# Redesigning a minibinder against an EfeO-type cupredoxin-like domain

The target was a bacterial EfeO-type cupredoxin-like domain-containing protein.

Target sequence: MLGSDGDGTGSGETVHLNIPANASDRLAKGRDVPQIPDRITGTVGDTLLIRNRDRSTQVVAGYPISPGQTLRIPLNRAGNYETTCTAHADDSIEMVISE

Starting binder: QSEEEEVLEFFLSPVSVLNDEDEENYRGSIITVDRASRKGDVLLMDLTRTTAKGERYPFKLRYRNQ

A model of the two together, with the target as the first chain:
């Protein structure tokens, strides 16, 4: 059994959201980007890691993510969130964060 | 402190990026609440993030406590 250090935060898991290189091309044709899930799940203490491999800036939850950029967002509040995601055809992604 | 304020603090939490210049742009950003309403137990907000460089990114949020 490993002891707890007791003072760390962010010791949870990493939840990945990868925007593929062809995302904007598919979206311009009115198509889904199947590599990107409609819903992500996590727990408080996890980190959401968003990698934008597309050639266009994508906006997720009000965060502009430039081509080639990786953004790490701490998941520090539980709840059901539905928010803007330009990498989805319906401009939306659901985030379900549990305690 | 209201539920709205707590939810907004989540979207303003410090983030990290690979590029220091980009990190400062996020850290200096603000969120403006353009519209807010409730429908049952769902909080609905139209929001705008303005980056430190002055770029404006509108987004929407529907929030429900679990």
């Amino acid at each position: 059994m490993l002891g707890s250090d007791g003072d760390g935060t962010g010791s949870g898991e990493t939840v990945h959201l990868n925007i593929p290189a062809n995302a904007s091309d598919r979206l311009a044709k009115g198509r889904d980007v199947p590599q990107i899930p409609d819903r992500i799940t996590g727990t408080v203490g996890d980190t959401l890691l968003i990698r934008n491999r597309d050639r266009s800036t994508q906006v997720v939850a009000g965060y502009p993510i430039s081509p080639g950029q990786t953004l790490r967002i701490p998941l520090n509040r539980a709840g059901n969130y539905e928010t803007t995601c330009t990498a989805h055809a319906d401009d939306s992604i659901e985030m379900v964060i549990s305690e | 402190q209201s539920e709205e304020e707590e939810v907004l603090e989540f979207f303003l939490s410090p983030v990290s990026v690979l590029n220091d210049e980009d990190e400062e742009n996020y850290r200096g950003s603000i969120i403006t609440v353009d519209r807010a309403s409730r429908k049952g137990d769902v909080l609905l907000m139209d929001l705008t993030r303005t980056t430190a460089k002055g770029e404006r990114y509108p987004f929407k949020l529907r929030y429900r406590n679990q």

All structures and binding effects described here were predicted by computer, and none was measured.

## R49K/Q66N

With R49K/Q66N, the modelled complex seemed just as tightly bound, so the starting design remained the incumbent. On the binder's second strand, K49 still lay against target G62 and Y63 but lost arginine's hydrogen bond to the G62 backbone. At the binder's tail, Q66 had only grazed the target, whereas the shorter N66 rested on target G79 and hydrogen-bonded to the backbone of N80 and I97. Gain and loss may have cancelled.

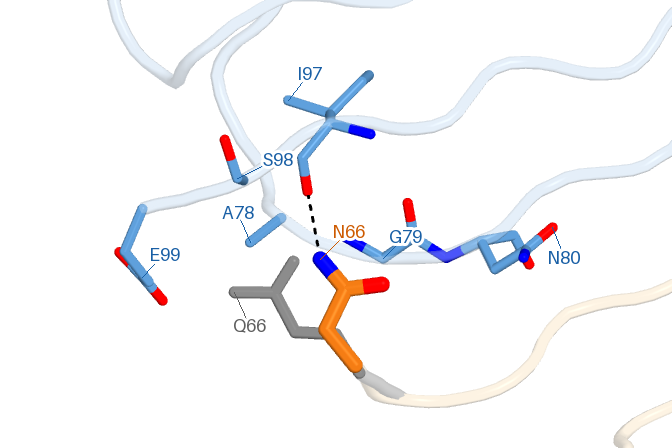
Q66N near target G79, N80 and I97, with the old side chain in gray, the new one in orange and target residues in blue. Only one of the repeated predictions is pictured each time, with dashes for its possible hydrogen bonds; the description keeps to bonds found in a majority of the models.

## E6D/K60R

E6D/K60R was predicted to leave affinity intact and was not adopted. In the binder's first helix, D6 kept the salt bridge to target R77, though not glutamate's additional packing. On the third strand, R60 retained backbone hydrogen bonding with target T83 and T84, minus the direct main-chain pairing with T84. Both replacements conserved charge, which may explain the tolerance.

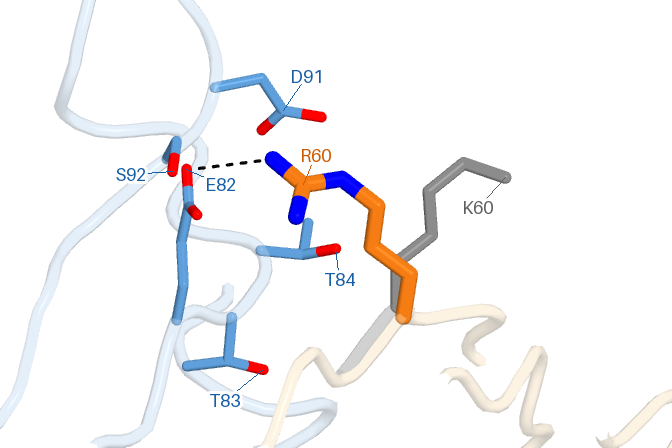
K60R beside target E82, T83 and T84.

## R49L/L61A

With R49L/L61A, the binder was expected to bind just as tightly, and the incumbent stayed. L49 covered target G62 and Y63 without the hydrogen bond. Shrinking binder L61 removed its contact with target Y81, while binder F11 picked up target T83. Neither original side chain appeared essential.

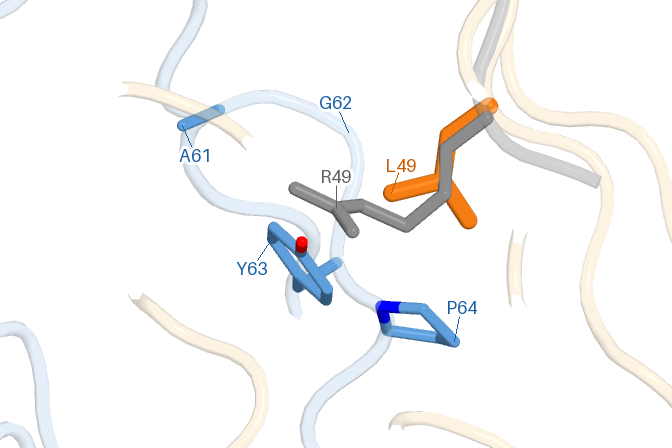
R49L next to target A61, G62, Y63 and P64.

## T51D/R62L

The T51D/R62L variant performed worse than the incumbent in the predictions. Binder T51 had brushed target P64, but D51 made no lasting contact. Binder L62 preserved the main-chain pairing with target E82 while losing arginine's side-chain contact there. Removing a positive charge beside that glutamate, or adding a negative one near the nonpolar proline, could have been responsible.

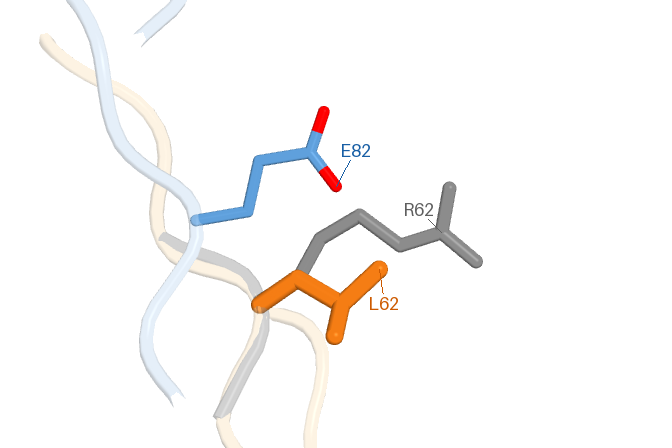
R62L alongside target E82.

## V17N/Y57F

With V17N/Y57F, the computed complex seemed as tightly bound as the incumbent, which stayed. In the loop after the binder's first helix, N17 kept valine's contact with target L71 but lost Q69. On the third strand, F57 sat against target V59 and P64 just as tyrosine had, suggesting that the hydroxyl was dispensable.

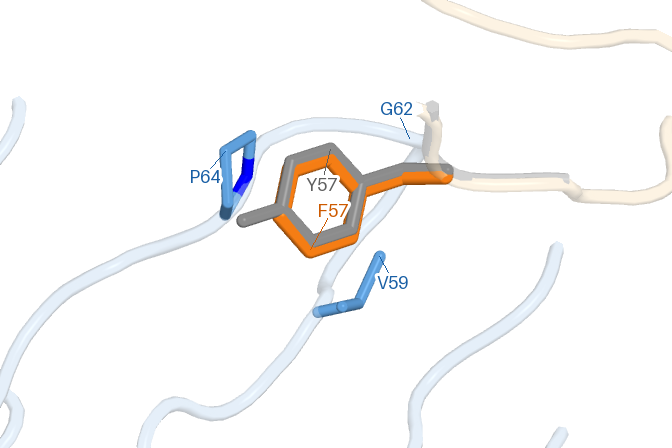
Y57F with target V59, G62 and P64.

## V7Y/L18T

V7Y/L18T was predicted to diminish affinity. Binder Y7 leaned on target R77, which valine had scarcely reached. In the loop, T18 touched target Q69 and T70 but lacked the backbone hydrogen bond that L18 had made with Q69. Binder S13 and Y63 also lost their hydrogen bonds to target N76 and R77, so the larger ring may have disturbed its neighbours.

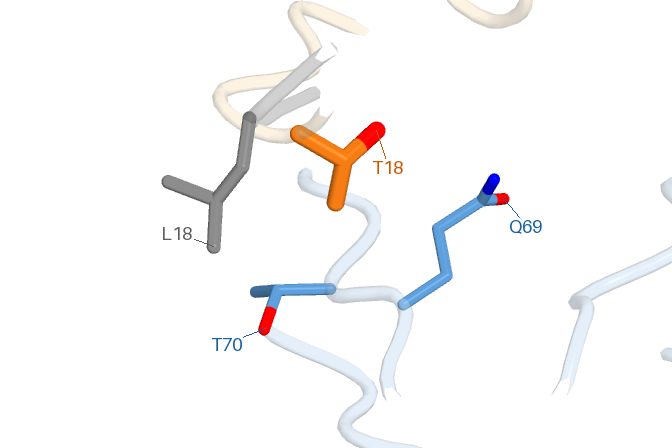
L18T beside target Q69 and T70.

## N19A/F59Y

With N19A/F59Y, the binder was expected to bind far less tightly. It could not be placed reliably on the target, leaving no new contacts to interpret. Binder N19 had been peripheral, near target Q69, while F59 had nestled against target A61, G62 and T84. A hydroxyl might fit poorly in that close-packed spot, although the replacements were not tested separately.

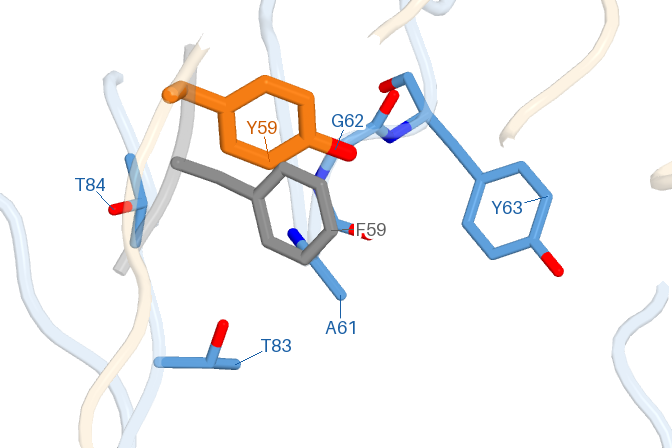
F59Y laid onto the earlier design's pose, near target A61, G62 and T84.

## F10S/Y57F

The F10S/Y57F variant performed on par with the incumbent in the predictions and was not kept. F57 again preserved tyrosine's contacts. Binder F10 had spread across target L75, N76, R77, Y81 and I97, and serine gave up nearly all of that. Binder L12 and N19 gained backbone hydrogen bonds to target Y63 and Q69, but the contacts did not clearly explain why losing the ring cost so little.

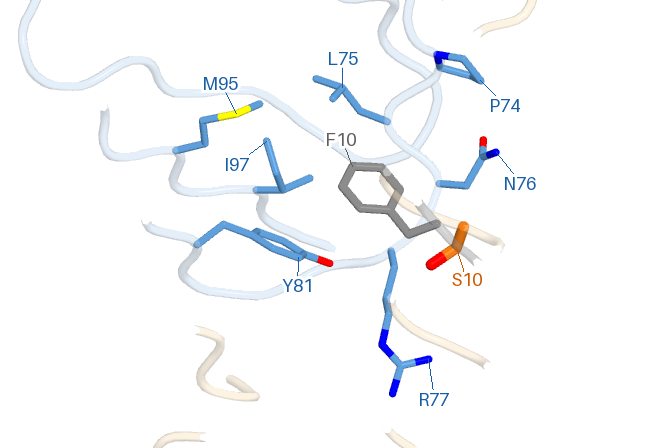
F10S facing target L75, N76, R77, Y81 and I97.

## L18D/Q66N

With L18D/Q66N, the modelled complex seemed more tightly bound, and this variant became the incumbent. Binder D18 exchanged leucine's contacts with target Q69 and T70 for a salt bridge to R72. N66 again hydrogen-bonded to the backbone of target N80 and I97. Since Q66N had brought no net gain alongside R49K, the salt bridge was an appealing explanation, but either replacement could have contributed.

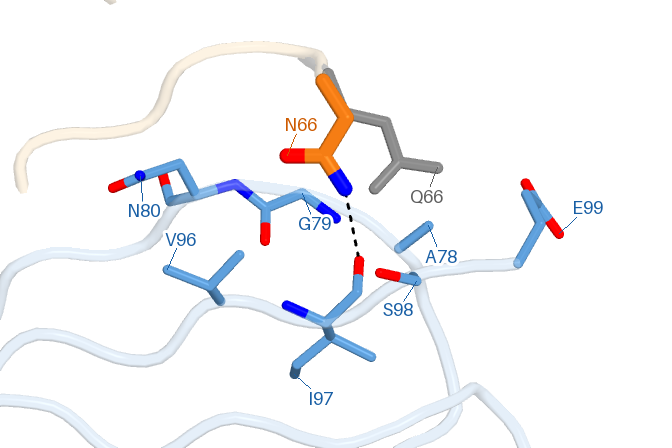
Q66N among target G79, N80 and I97.

## R49Y/K60E

R49Y/K60E was predicted to weaken binding relative to the new incumbent. Binder Y49 lay across target G62, Y63 and P64 but lost arginine's hydrogen bonds to the first two. E60 kept the backbone bonds to target T83 and T84. Lysine and leucine had been tolerated at binder position 49, so lost hydrogen bonds seemed an incomplete explanation. The ring's bulk, or a negative charge near target E82, may have mattered.

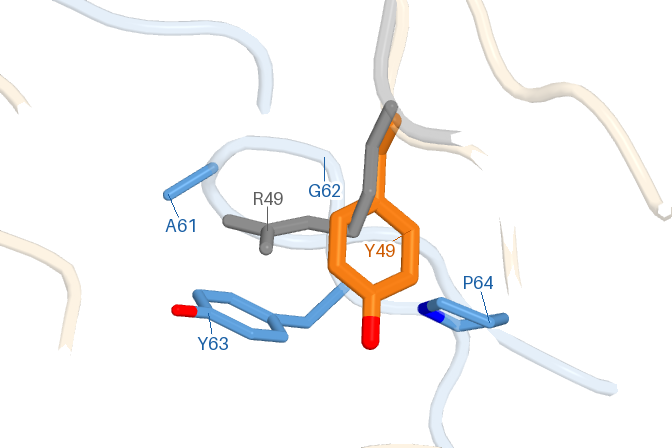
R49Y against target G62, Y63 and P64.

## Y57R/R64T

With Y57R/R64T, the binder was expected to bind much less tightly. Binder T64 maintained the main-chain pairing with target N80, but R57 only skimmed target G62 and P64 and left V59 behind. Binder F11 and V17 also lost contact with target Y81 and L71, respectively. A flexible, charged side chain was probably a poor substitute for a ring on the nonpolar V59/P64 patch.

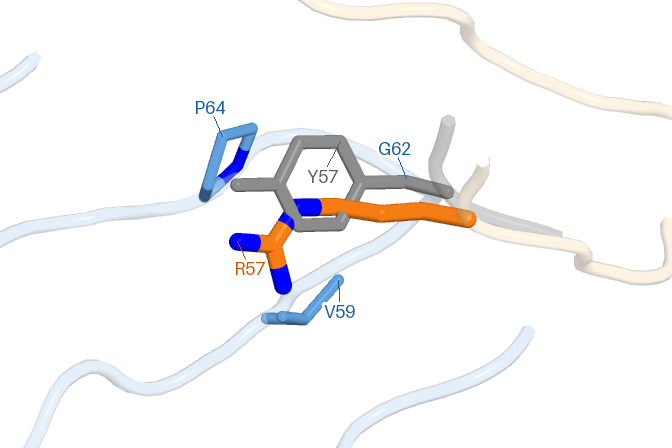
Y57R near target V59, G62 and P64.

## K60Q/Y63L

The K60Q/Y63L variant was predicted to match the incumbent and did not replace it. Q60 kept the backbone bonds to target T83 and T84, which need no particular side chain. Binder L63 stayed against target Y81 and added G79, but lost tyrosine's hydrogen bond to R77. Possibly compensating, binder N65 bonded to target R77 and binder R62 formed a salt bridge with target E82.

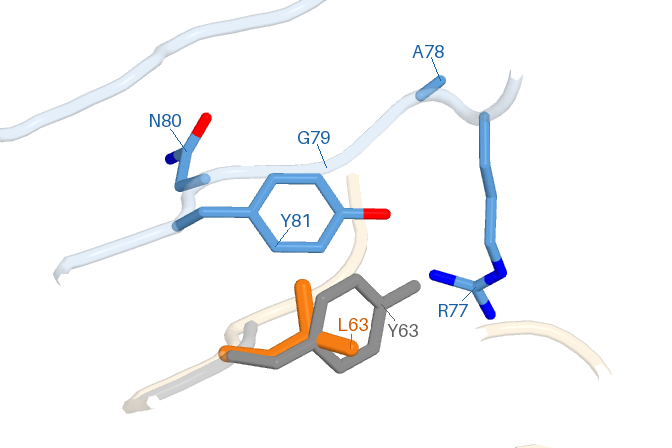
Y63L beside target R77, G79 and Y81.

## S16Q/L61W

With S16Q/L61W, the computed complex seemed more loosely bound. Binder Q16 retained the main-chain pairing with target R72. W61 reached beyond target Y81 to T83 and M95, but binder F10 lost contact with target N76, R77 and Y81. The tryptophan may have crowded the first helix, though the F10S variant had shown that those contacts could be spared.

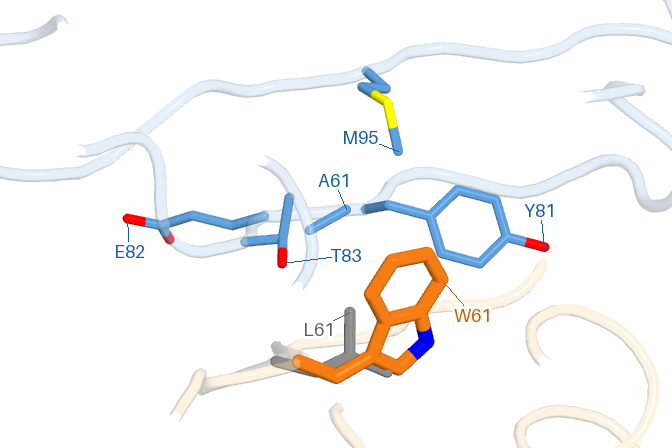
W61, from L61W, with target Y81, T83 and M95.

## F11T/L61Y

F11T/L61Y was predicted to diminish affinity sharply, and no dependable bound arrangement emerged. Binder F11 and L61 had both touched target Y81, with F11 also covering target A61. A short polar residue and a larger ring changed that shared patch from both sides. Either could have been harmful, although the result echoed the setback with tryptophan at binder position 61.

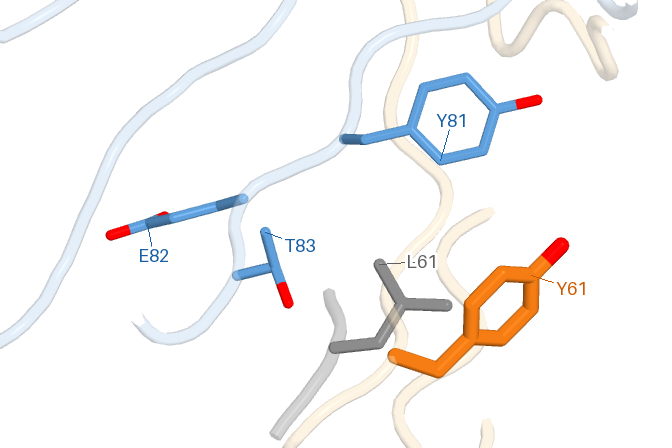
L61Y laid onto the earlier design's pose, near target Y81, E82 and T83.

## V15F/Y57T

With V15F/Y57T, the binder was expected to bind far less tightly. It adopted a different pose in which neither new residue held on to the target. Binder V15 had fitted among target Y63, L71 and I73, where phenylalanine may have been too large. Threonine, meanwhile, may have been too small to span target V59 and P64.

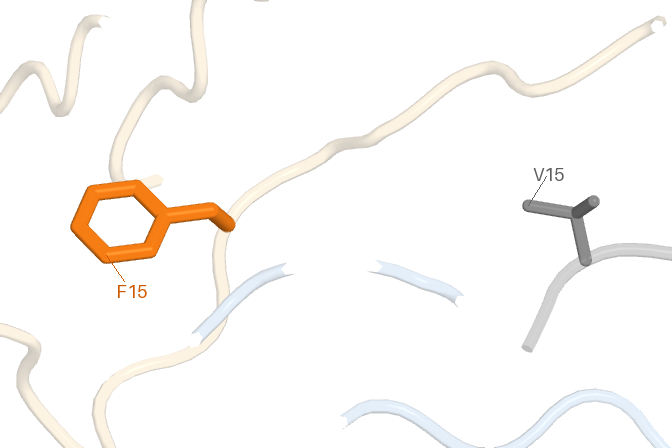
V15F with the old binder laid onto the new pose, where no target residue is close enough to be drawn.

## V7P/Y57K

The V7P/Y57K variant fell below the incumbent in the predictions. Binder K57 still reached target V59 and P64 and added G62, though its chain offered no flat surface like tyrosine's. P7, like valine, hardly met the target, but proline lacks the backbone NH that sustains a helix. Nearby binder F10 shifted from target N76, R77 and I97 toward M95, consistent with a disturbed first helix.

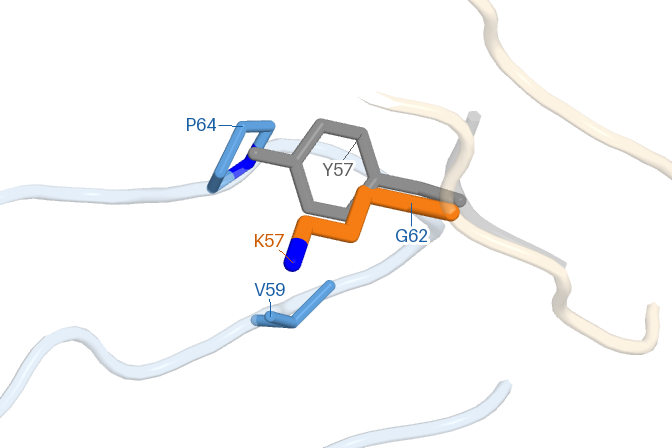
Y57K over target V59, G62 and P64.

## F11M/V17S

With F11M/V17S, the modelled complex seemed more tightly bound, and both replacements were kept. Binder M11 retained the backbone hydrogen bond to target Y63 but lost the ring's contacts with target A61 and Y81. S17 traded valine's contact with target L71 for a hydrogen bond to the T70 backbone. Binder T51 and Y57 gained contact with target P64 and G62, respectively. The new bond or a slight resettling may have helped, but neither replacement was isolated.

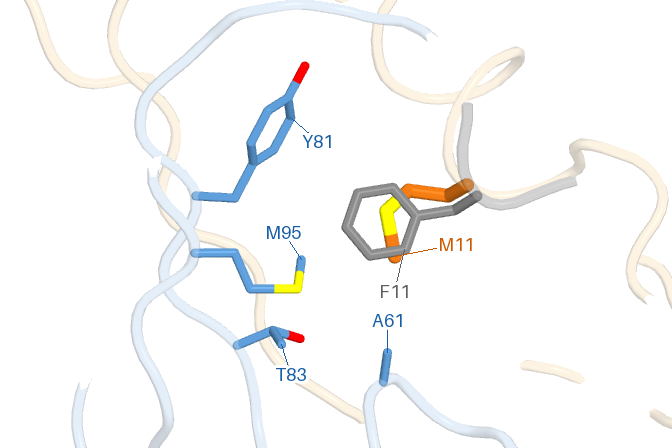
F11M near target A61, Y81, T83 and M95.

## What the predictions favored

The best design carried F11M/V17S/L18D/Q66N. It was predicted to bind far better than the starting design, with a confidently modelled interface.

Final binder: QSEEEEVLEFMLSPVSSDNDEDEENYRGSIITVDRASRKGDVLLMDLTRTTAKGERYPFKLRYRNN

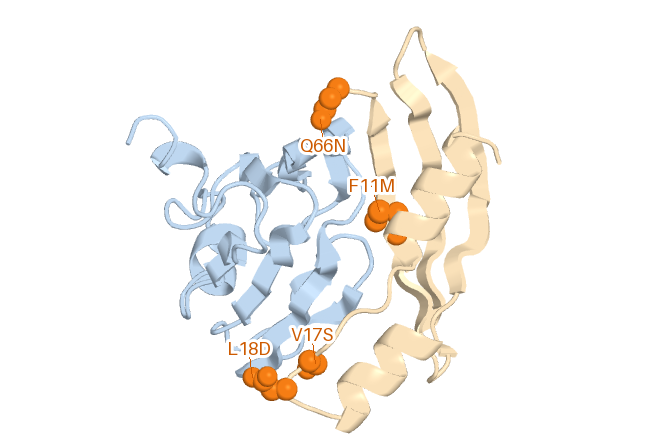
The final complex, with the target in pale blue, the binder in pale orange and side chains that differ from the start as orange spheres.

Because replacements came in pairs, these preferences are inferences. The modelled interface rested on main-chain pairing, with binder positions 60, 62 and 64 along target T84, E82 and N80, and binder 16 against target R72. Around it, the predictions favored an aromatic ring at binder 57 over target V59 and P64, phenylalanine at 59 against target A61 and G62, and a compact valine at 15. Binder Y26, never varied, covered target Y63, P64 and L71.

At the edges, the predictions favored short polar side chains with defined partners: binder S17 for the target T70 backbone, D18 for target R72, and N66 for the target N80 and I97 backbone. Methionine suited binder position 11, while 10, 49 and 63 tolerated smaller residues.

Weaker predicted binding accompanied large rings at binder 15, 49 or 61, tyrosine at 59, non-aromatic residues at 57, threonine at 11 or 18, and tyrosine or proline at 7. Those choices were best avoided, as were an acid at 60 or the loss of arginine at 62, both near target E82.